The surface we are looking at belongs to a DUF86 domain-containing protein. The binder covers one face of a helix near the target's C-terminus, the end of a neighbouring helix with the loop that follows it, and loop residues at and around the N-terminus.

Here is the target sequence: MNKIDINKKLIIDRIDIIQKSVERLKKMRKMSQGKFALEDNFAIAEHNLRRALEAVFDIGSHILSRIPHVQVSAYKEIAQKLGEYKIISKKFAENNLTEMAGYRNRLTHFYFDVTPLEMYKIVKKDLGDFDTFLNYIKVFLSHHSKRK

And here is the starting design, a minibinder of 94 residues: SPDDEPDSPAADDRRFMALSDDLHDLVDEFVEAGPRATEARLRAALRRAMRRHDPDPDEVPEMIEGALGLWRVLREQRATKTGEEARALREALQ

This is the structural model for those sequences.
């Protein structure tokens, strides 16, 4: 397998999406649960969480598409393969990123399945998982930064 | 076999996977160590680990910064979860 030939511009653009979306969600942490559950605020939270999760798995899919003979058909498989290839730790792959894959599916395929209470808990407790993912990617890109 | 050449793509991938695994393990170890873990100690450990893998010197500073960033985020997440678990236990006892 060659040193992975990645499109760094594509990855950097997705990182920007994640950072902006997560920053918007972090600003919502100051809301009470009741205010957060209001239709407009919940819609903003859902939109930004979906964009951030989509960008996470876009980065993962792109990296894996450059590895010969790797095939994935589900977001949980993306998480598993990223751990297998040591782009992220096995622990993060099996726990945090697998859970994120579940939310990615639920937000896209199960309309209104994620409740305002569950979303509020994610916003309050779990946004650090995005920062963790981005730091794994930073380490990966540092090895693969031989060219732009 | 072409895959066994020192400069082959397969050899480079094996070096990355081994290096990355070592960096992840060190970070996890320092998260588990709690208050006695310091940035200075982790940085020194990361440098030693990277030397074992004969890395491209141009990559070393960024990889170390990435691993330190990873440690800071995981440490903060662990501290938050521990506080929440303690609070939940106190509430359950009422």
């Amino acid at each position: 397998m060659n040193k992975i030939d990645i499109n760094k511009k594509l990855i950097i653009d997705r990182i920007d999406i994640i950072q902006k979306s997560v920053e918007r969600l972090k600003k919502m942490r100051k809301m009470s649960q009741g205010k957060f559950a209001l239709e407009d605020n919940f819609a903003i939270a859902e939109h930004n969480l979906r964009r951030a999760l989509e960008a996470v798995f876009d980065i993962g899919s792109h990296i894996l598409s450059r590895i010969p003979h790797v095939q994935v058909s589900a977001y949980k498989e993306i998480a598993q393969k990223l751990g297998e290839y040591k782009i992220i730790s096995k622990k993060f792959a099996e726990n945090n990123l697998t859970e994120m894959a579940g939310y990615r599916n639920r937000l896209t395929h199960f309309y209104f399945d994620v409740t305002p209470l569950e979303m509020y808990k994610i916003v309050k407790k779990d946004l650090g998982d995005f920062d963790t993912f981005l730091n794994y990617i930073k380490v990966f890109l540092s090895h693969h930064s031989k060219r732009k | 076999s072409p895959d066994d050449e020192p400069d082959s793509p397969a050899a480079d991938d094996r070096r990355f996977m081994a290096l990355s695994d070592d960096l992840h393990d060190l970070v996890d170890e320092f998260v588990e160590a709690g208050p006695r873990a310091t940035e200075a100690r982790l940085r020194a450990a990361l440098r030693r680990a990277m030397r074992r893998h004969d890395p491209d010197p141009d990559e070393v500073p960024e990889m170390i910064e990435g691993a330190l960033g990873l440690w800071r985020v995981l440490r903060e997440q662990r501290a938050t979860k521990t506080g929440e678990e303690a609070r939940a236990l106190r509430e359950a006892l009422q």

Every structure and outcome we discuss is a computed prediction, and none has been tested at the bench.

The binder meets the target with its first and third helices. On helix 1, Phe16 rests against the target's Phe140, His143 and His144, while Ser20 and Asp21 engage the target's Lys86. Helix 3 runs along the target from Gly128 to His143. Each trial makes one swap in the best design so far, which we will call the working design, and is judged against it.

We begin on helix 3 with G66D, which is predicted to be strongly deleterious. The binder's Gly66 only grazes the target's Asn135, Lys138 and Val139, and with aspartate there, the binder can no longer be placed with confidence. The likely reason is space: glycine lets helices approach closely, and a charged side chain would have to squeeze between them.

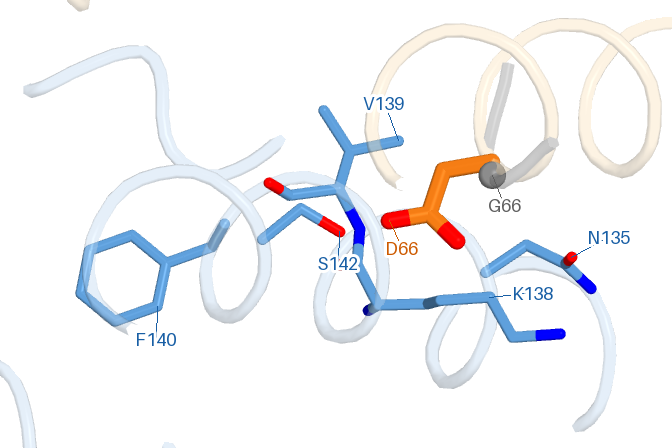
G66D is laid onto the working design's pose near target Asn135, Lys138 and Val139, with the old residue gray, the new one orange and the target's residues blue. Throughout, dashed lines are the polar contacts of just the one model drawn; some don't hold up in repeat predictions, and the text doesn't count them.

The second trial, F16H on helix 1, comes out far behind in the prediction. Phenylalanine sits among the rings of the target's Phe140, His143 and His144, whereas the histidine variant has no reliable bound arrangement. Histidine is aromatic too, but it is smaller and more polar, so we can infer that this site prefers a hydrophobic ring.

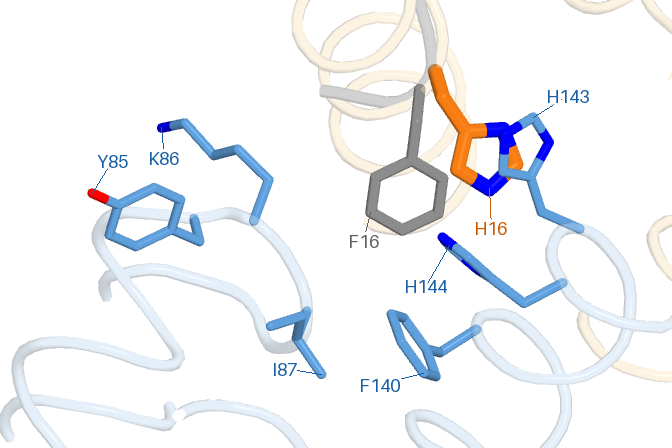
F16H is overlaid on the working design's pose, beside target Phe140, His143 and His144.

Back on helix 3, L70Y is predicted to weaken binding greatly. The binder's Leu70 lies against the target's Thr132, Asn135 and Tyr136. The tyrosine variant gives no trustworthy complex, so we have no new contacts to read, but a long, rigid ring is plausibly more than this gap can hold.

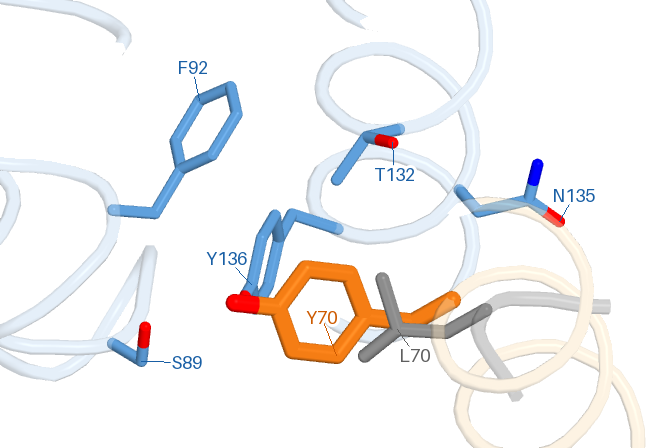
L70Y is superimposed on the working design's pose, with target Thr132, Asn135 and Tyr136.

One turn along, V73H is predicted to be neutral. Like valine, histidine contacts the target's Asp131 and Thr132, and it adds hydrogen bonds to the side chain and backbone of that threonine. Meanwhile, the binder's Gln77 loses its hydrogen bond to the backbone of target Gly128. The gain and loss may cancel, and we keep valine.

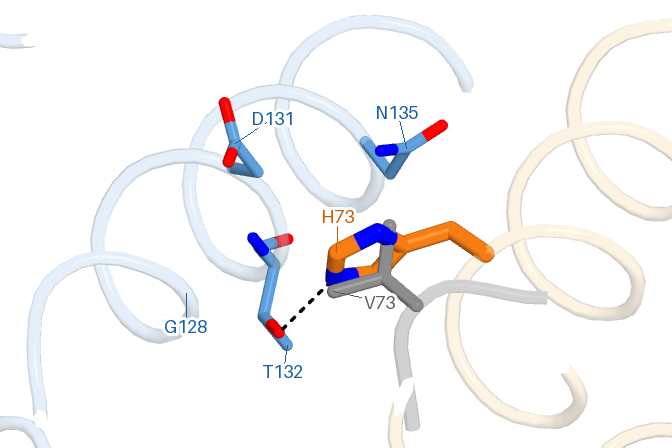
V73H is shown with target Gly128, Asp131 and Thr132.

In the fifth trial, A10Y, early in helix 1, is predicted to diminish binding. Alanine has no lasting contact with the target, while tyrosine reaches the target's Pro68. That contact does not explain the setback, but it reminds us that touching more of the target need not improve a design.

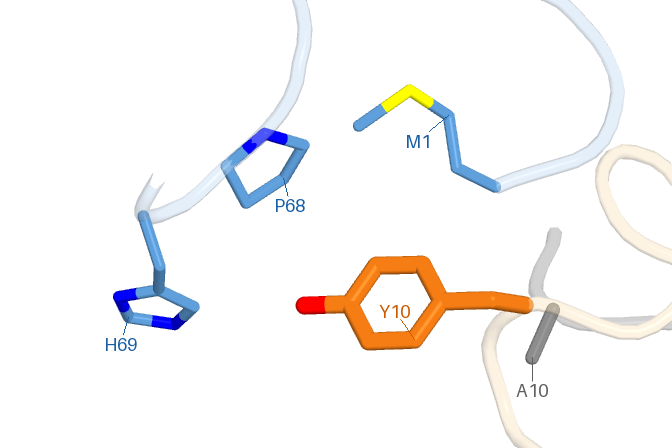
A10Y appears alongside target Met1, Pro68 and His69.

Further along that helix, M17Q comes out about level in the prediction. Methionine and glutamine both lean on the target's Tyr85 and Lys86. They are flexible and similar in length, so reach may matter more than polarity here. Methionine stays.

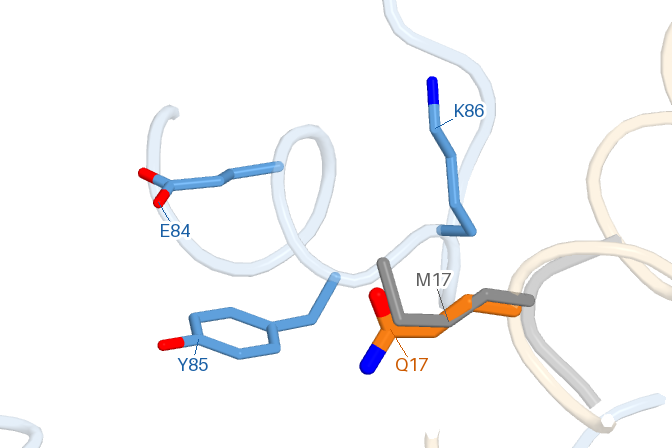
M17Q is shown next to target Glu84, Tyr85 and Lys86.

Next is E62D on helix 3, which leaves predicted binding essentially unchanged. Both residues hydrogen-bond to the target's Ser142 through their own backbone, which is presumably why shortening the side chain matters so little. The working design retains glutamate.

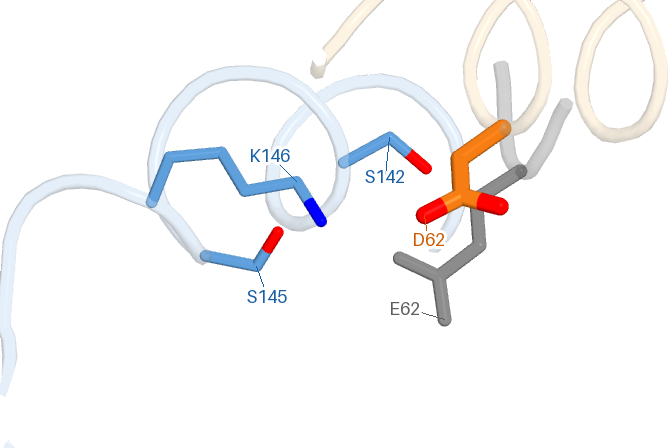
E62D is drawn with target Ser142, Ser145 and Lys146.

The eighth trial, V73I on helix 3, is predicted to be deleterious. Isoleucine keeps valine's contacts with the target's Asp131 and Thr132 and extends to Asn135. Since the larger histidine is tolerated, size alone cannot be the trouble. Perhaps this branched shape fits awkwardly, though the contacts do not settle it.

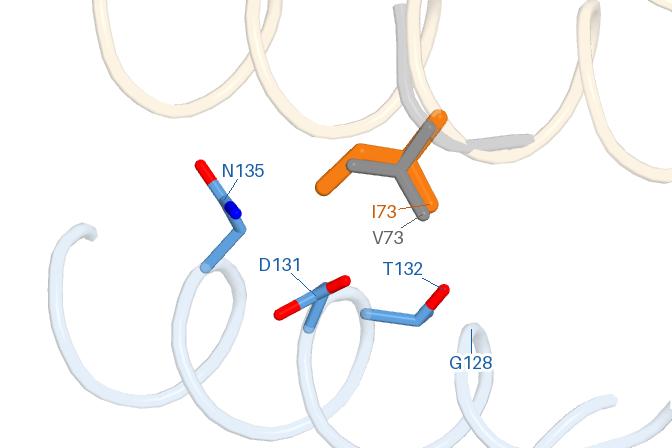
V73I is seen among target Asp131, Thr132 and Asn135.

On helix 2, the charge reversal R41E comes out behind in the prediction. Neither arginine nor glutamate is in steady contact with the target, and elsewhere the binder's Asp12 even gains a salt bridge to target Lys3. The contacts offer no explanation; an effect on the binder's own fold or overall charge is possible.

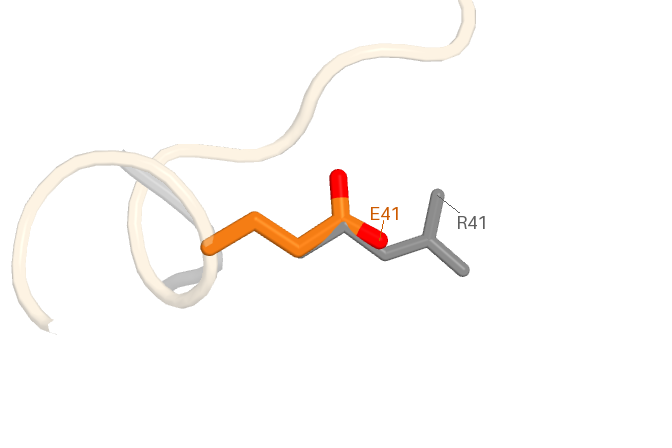
R41E is shown with no target residue near enough to draw.

The tenth trial, L70A on helix 3, is predicted to strengthen binding greatly. Where leucine touches the target's Thr132, Asn135 and Tyr136, alanine touches only Tyr136. The effects spread to helix 1, where the binder's His24 gains contact with target Lys86 and a hydrogen bond to the backbone of target Ser89, and the binder's Asp28 meets target Lys91. On helix 3, Glu62 and Met63 lose their contacts with target Ser142, and Val73 loses target Thr132.

One reading, consistent with the tyrosine result, is that bulk at position 70 props the partners apart, and trimming it lets the binder settle. Ala70 goes into the working design.

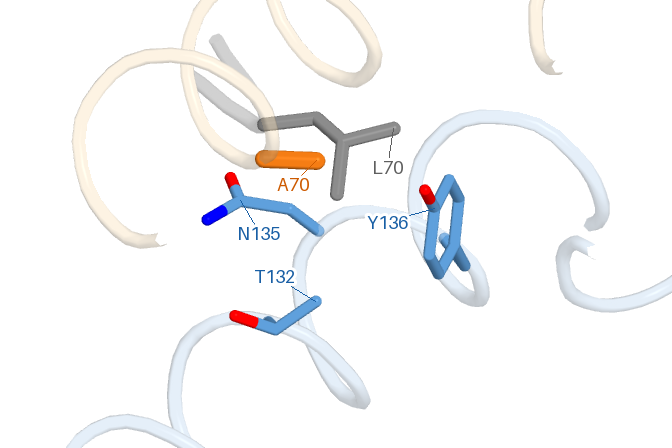
L70A is shown facing target Thr132, Asn135 and Tyr136.

On that background, E62H is predicted to diminish binding sharply. The binder's Glu62 now forms a salt bridge with the target's Lys138, and with histidine the prediction finds no convincing placement. Aspartate was tolerated, albeit in the starting design, so the negative charge may be what counts.

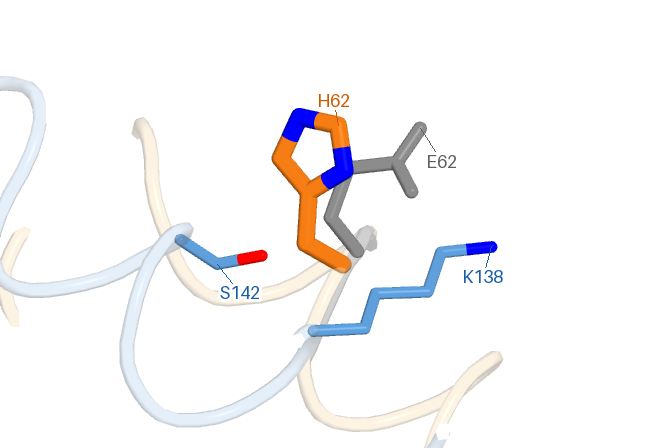
E62H is laid onto the working design's pose, near target Lys138 and Ser142.

In the twelfth trial, G66S comes out far behind in the prediction. Glycine still just brushes the target's Asn135, Lys138 and Val139, and serine leaves the binder's position uncertain. Serine is small and uncharged, which suggests that aspartate's problem here goes beyond charge.

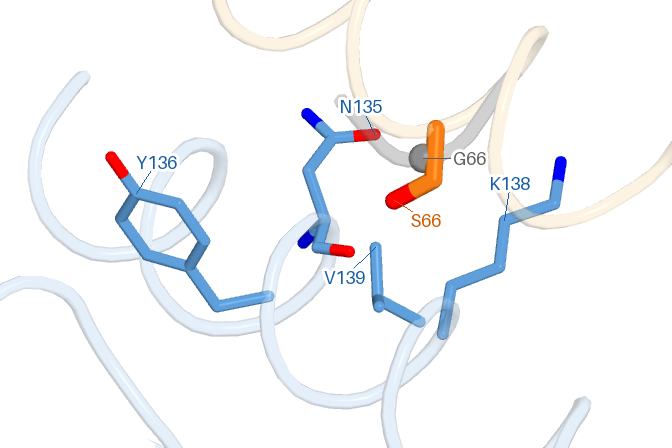
G66S is overlaid on the working design's pose, by target Asn135, Lys138 and Val139.

A turn earlier on helix 3, M63Y is predicted to weaken binding. Tyrosine preserves methionine's packing against the target's Val139 and His143 and adds a hydrogen bond to that histidine. But the binder's Phe16 loses touch with target His144, and the binder's Glu62 trades its salt bridge with target Lys138 for contact with Ser142. The disturbance to these neighbours seems to outweigh the new bond, and methionine remains.

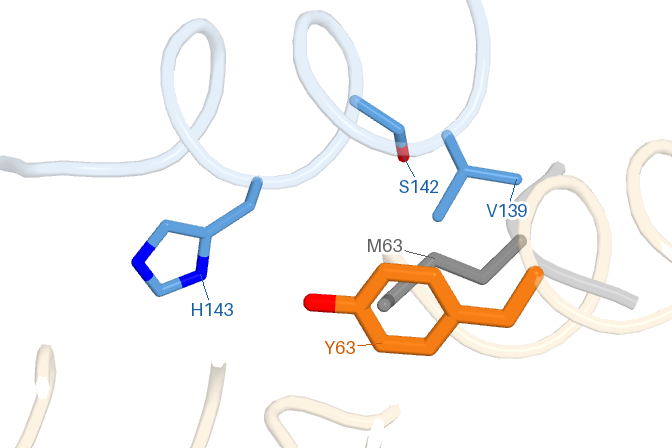
M63Y is drawn against target Val139, Ser142 and His143.

The fourteenth trial, G66T, is predicted to be strongly deleterious. Glycine's light touch on the target's Asn135, Lys138 and Val139 again gives way to a complex that cannot be modelled confidently. With aspartate, serine and threonine all faring alike, the simplest inference is that there is little room for a side chain.

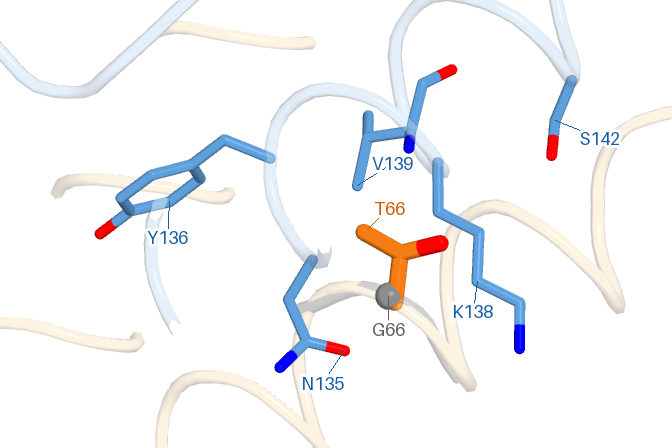
G66T is superimposed on the working design's pose, with target Asn135, Lys138 and Val139.

Over on helix 1, D13F is predicted to boost binding. Aspartate scarcely reaches the target's His144, whereas phenylalanine nestles among the target's Ile4, Ile67, Tyr85, Ile87 and His144. Nearby, the binder's Pro9, Asp12 and Phe16 pick up contacts with target Ile4, Lys3 and Val139, respectively. The ring appears to fill a largely hydrophobic pocket that a short, charged side chain cannot use, and we carry Phe13 forward.

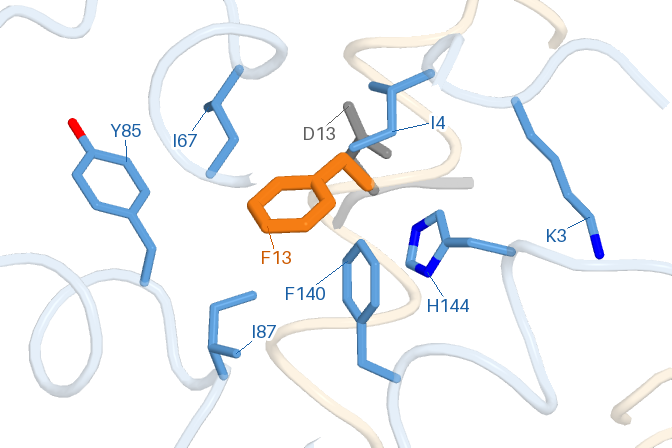
D13F is shown with target Ile4, Ile67, Tyr85, Ile87 and His144.

The best design overall therefore combines L70A and D13F. It comes out far ahead of the start in the prediction, and its interface is modelled with confidence.

Here is its sequence: SPDDEPDSPAADFRRFMALSDDLHDLVDEFVEAGPRATEARLRAALRRAMRRHDPDPDEVPEMIEGALGAWRVLREQRATKTGEEARALREALQ

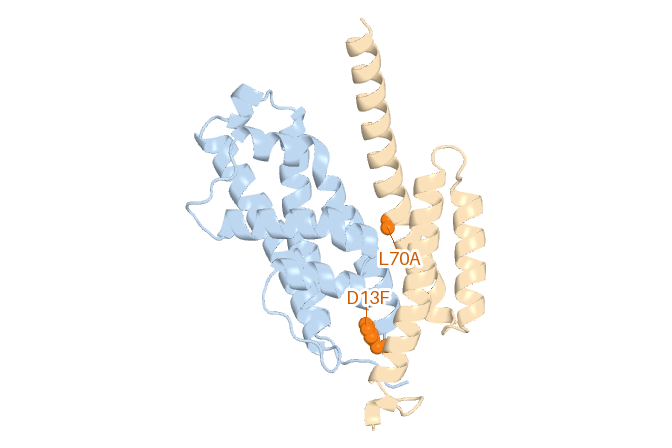
The whole final complex is shown with the target pale blue, the binder pale orange and the side chains changed by L70A and D13F as orange spheres.

So what does this target want from a binder? On helix 1, the predictions favor hydrophobic rings: Phe13 in the pocket lined by the target's Ile4, Ile67, Tyr85 and Ile87, and Phe16 against the target's Phe140, His143 and His144. Around them, the binder's Asp21, Glu32 and Glu59 pair with target Lys86, Lys91 and Lys3, although no swap tests those salt bridges.

On helix 3, the predictions favor small residues where the helices meet, with glycine at 66 and alanine at 70. They prefer methionine to tyrosine at 63, and apparently an acid at 62, even though Glu62 is not among the final design's contacts. There is some freedom at 17, which accepts glutamine, and at 73, which accepts histidine but not isoleucine.

The things to avoid, by these predictions, are added side chains at 66, bulk at 70 and a polar ring at 16, along with the less easily explained tyrosine at 10 and glutamate at 41. And whenever a swap adds a contact, check what its neighbours give up in exchange.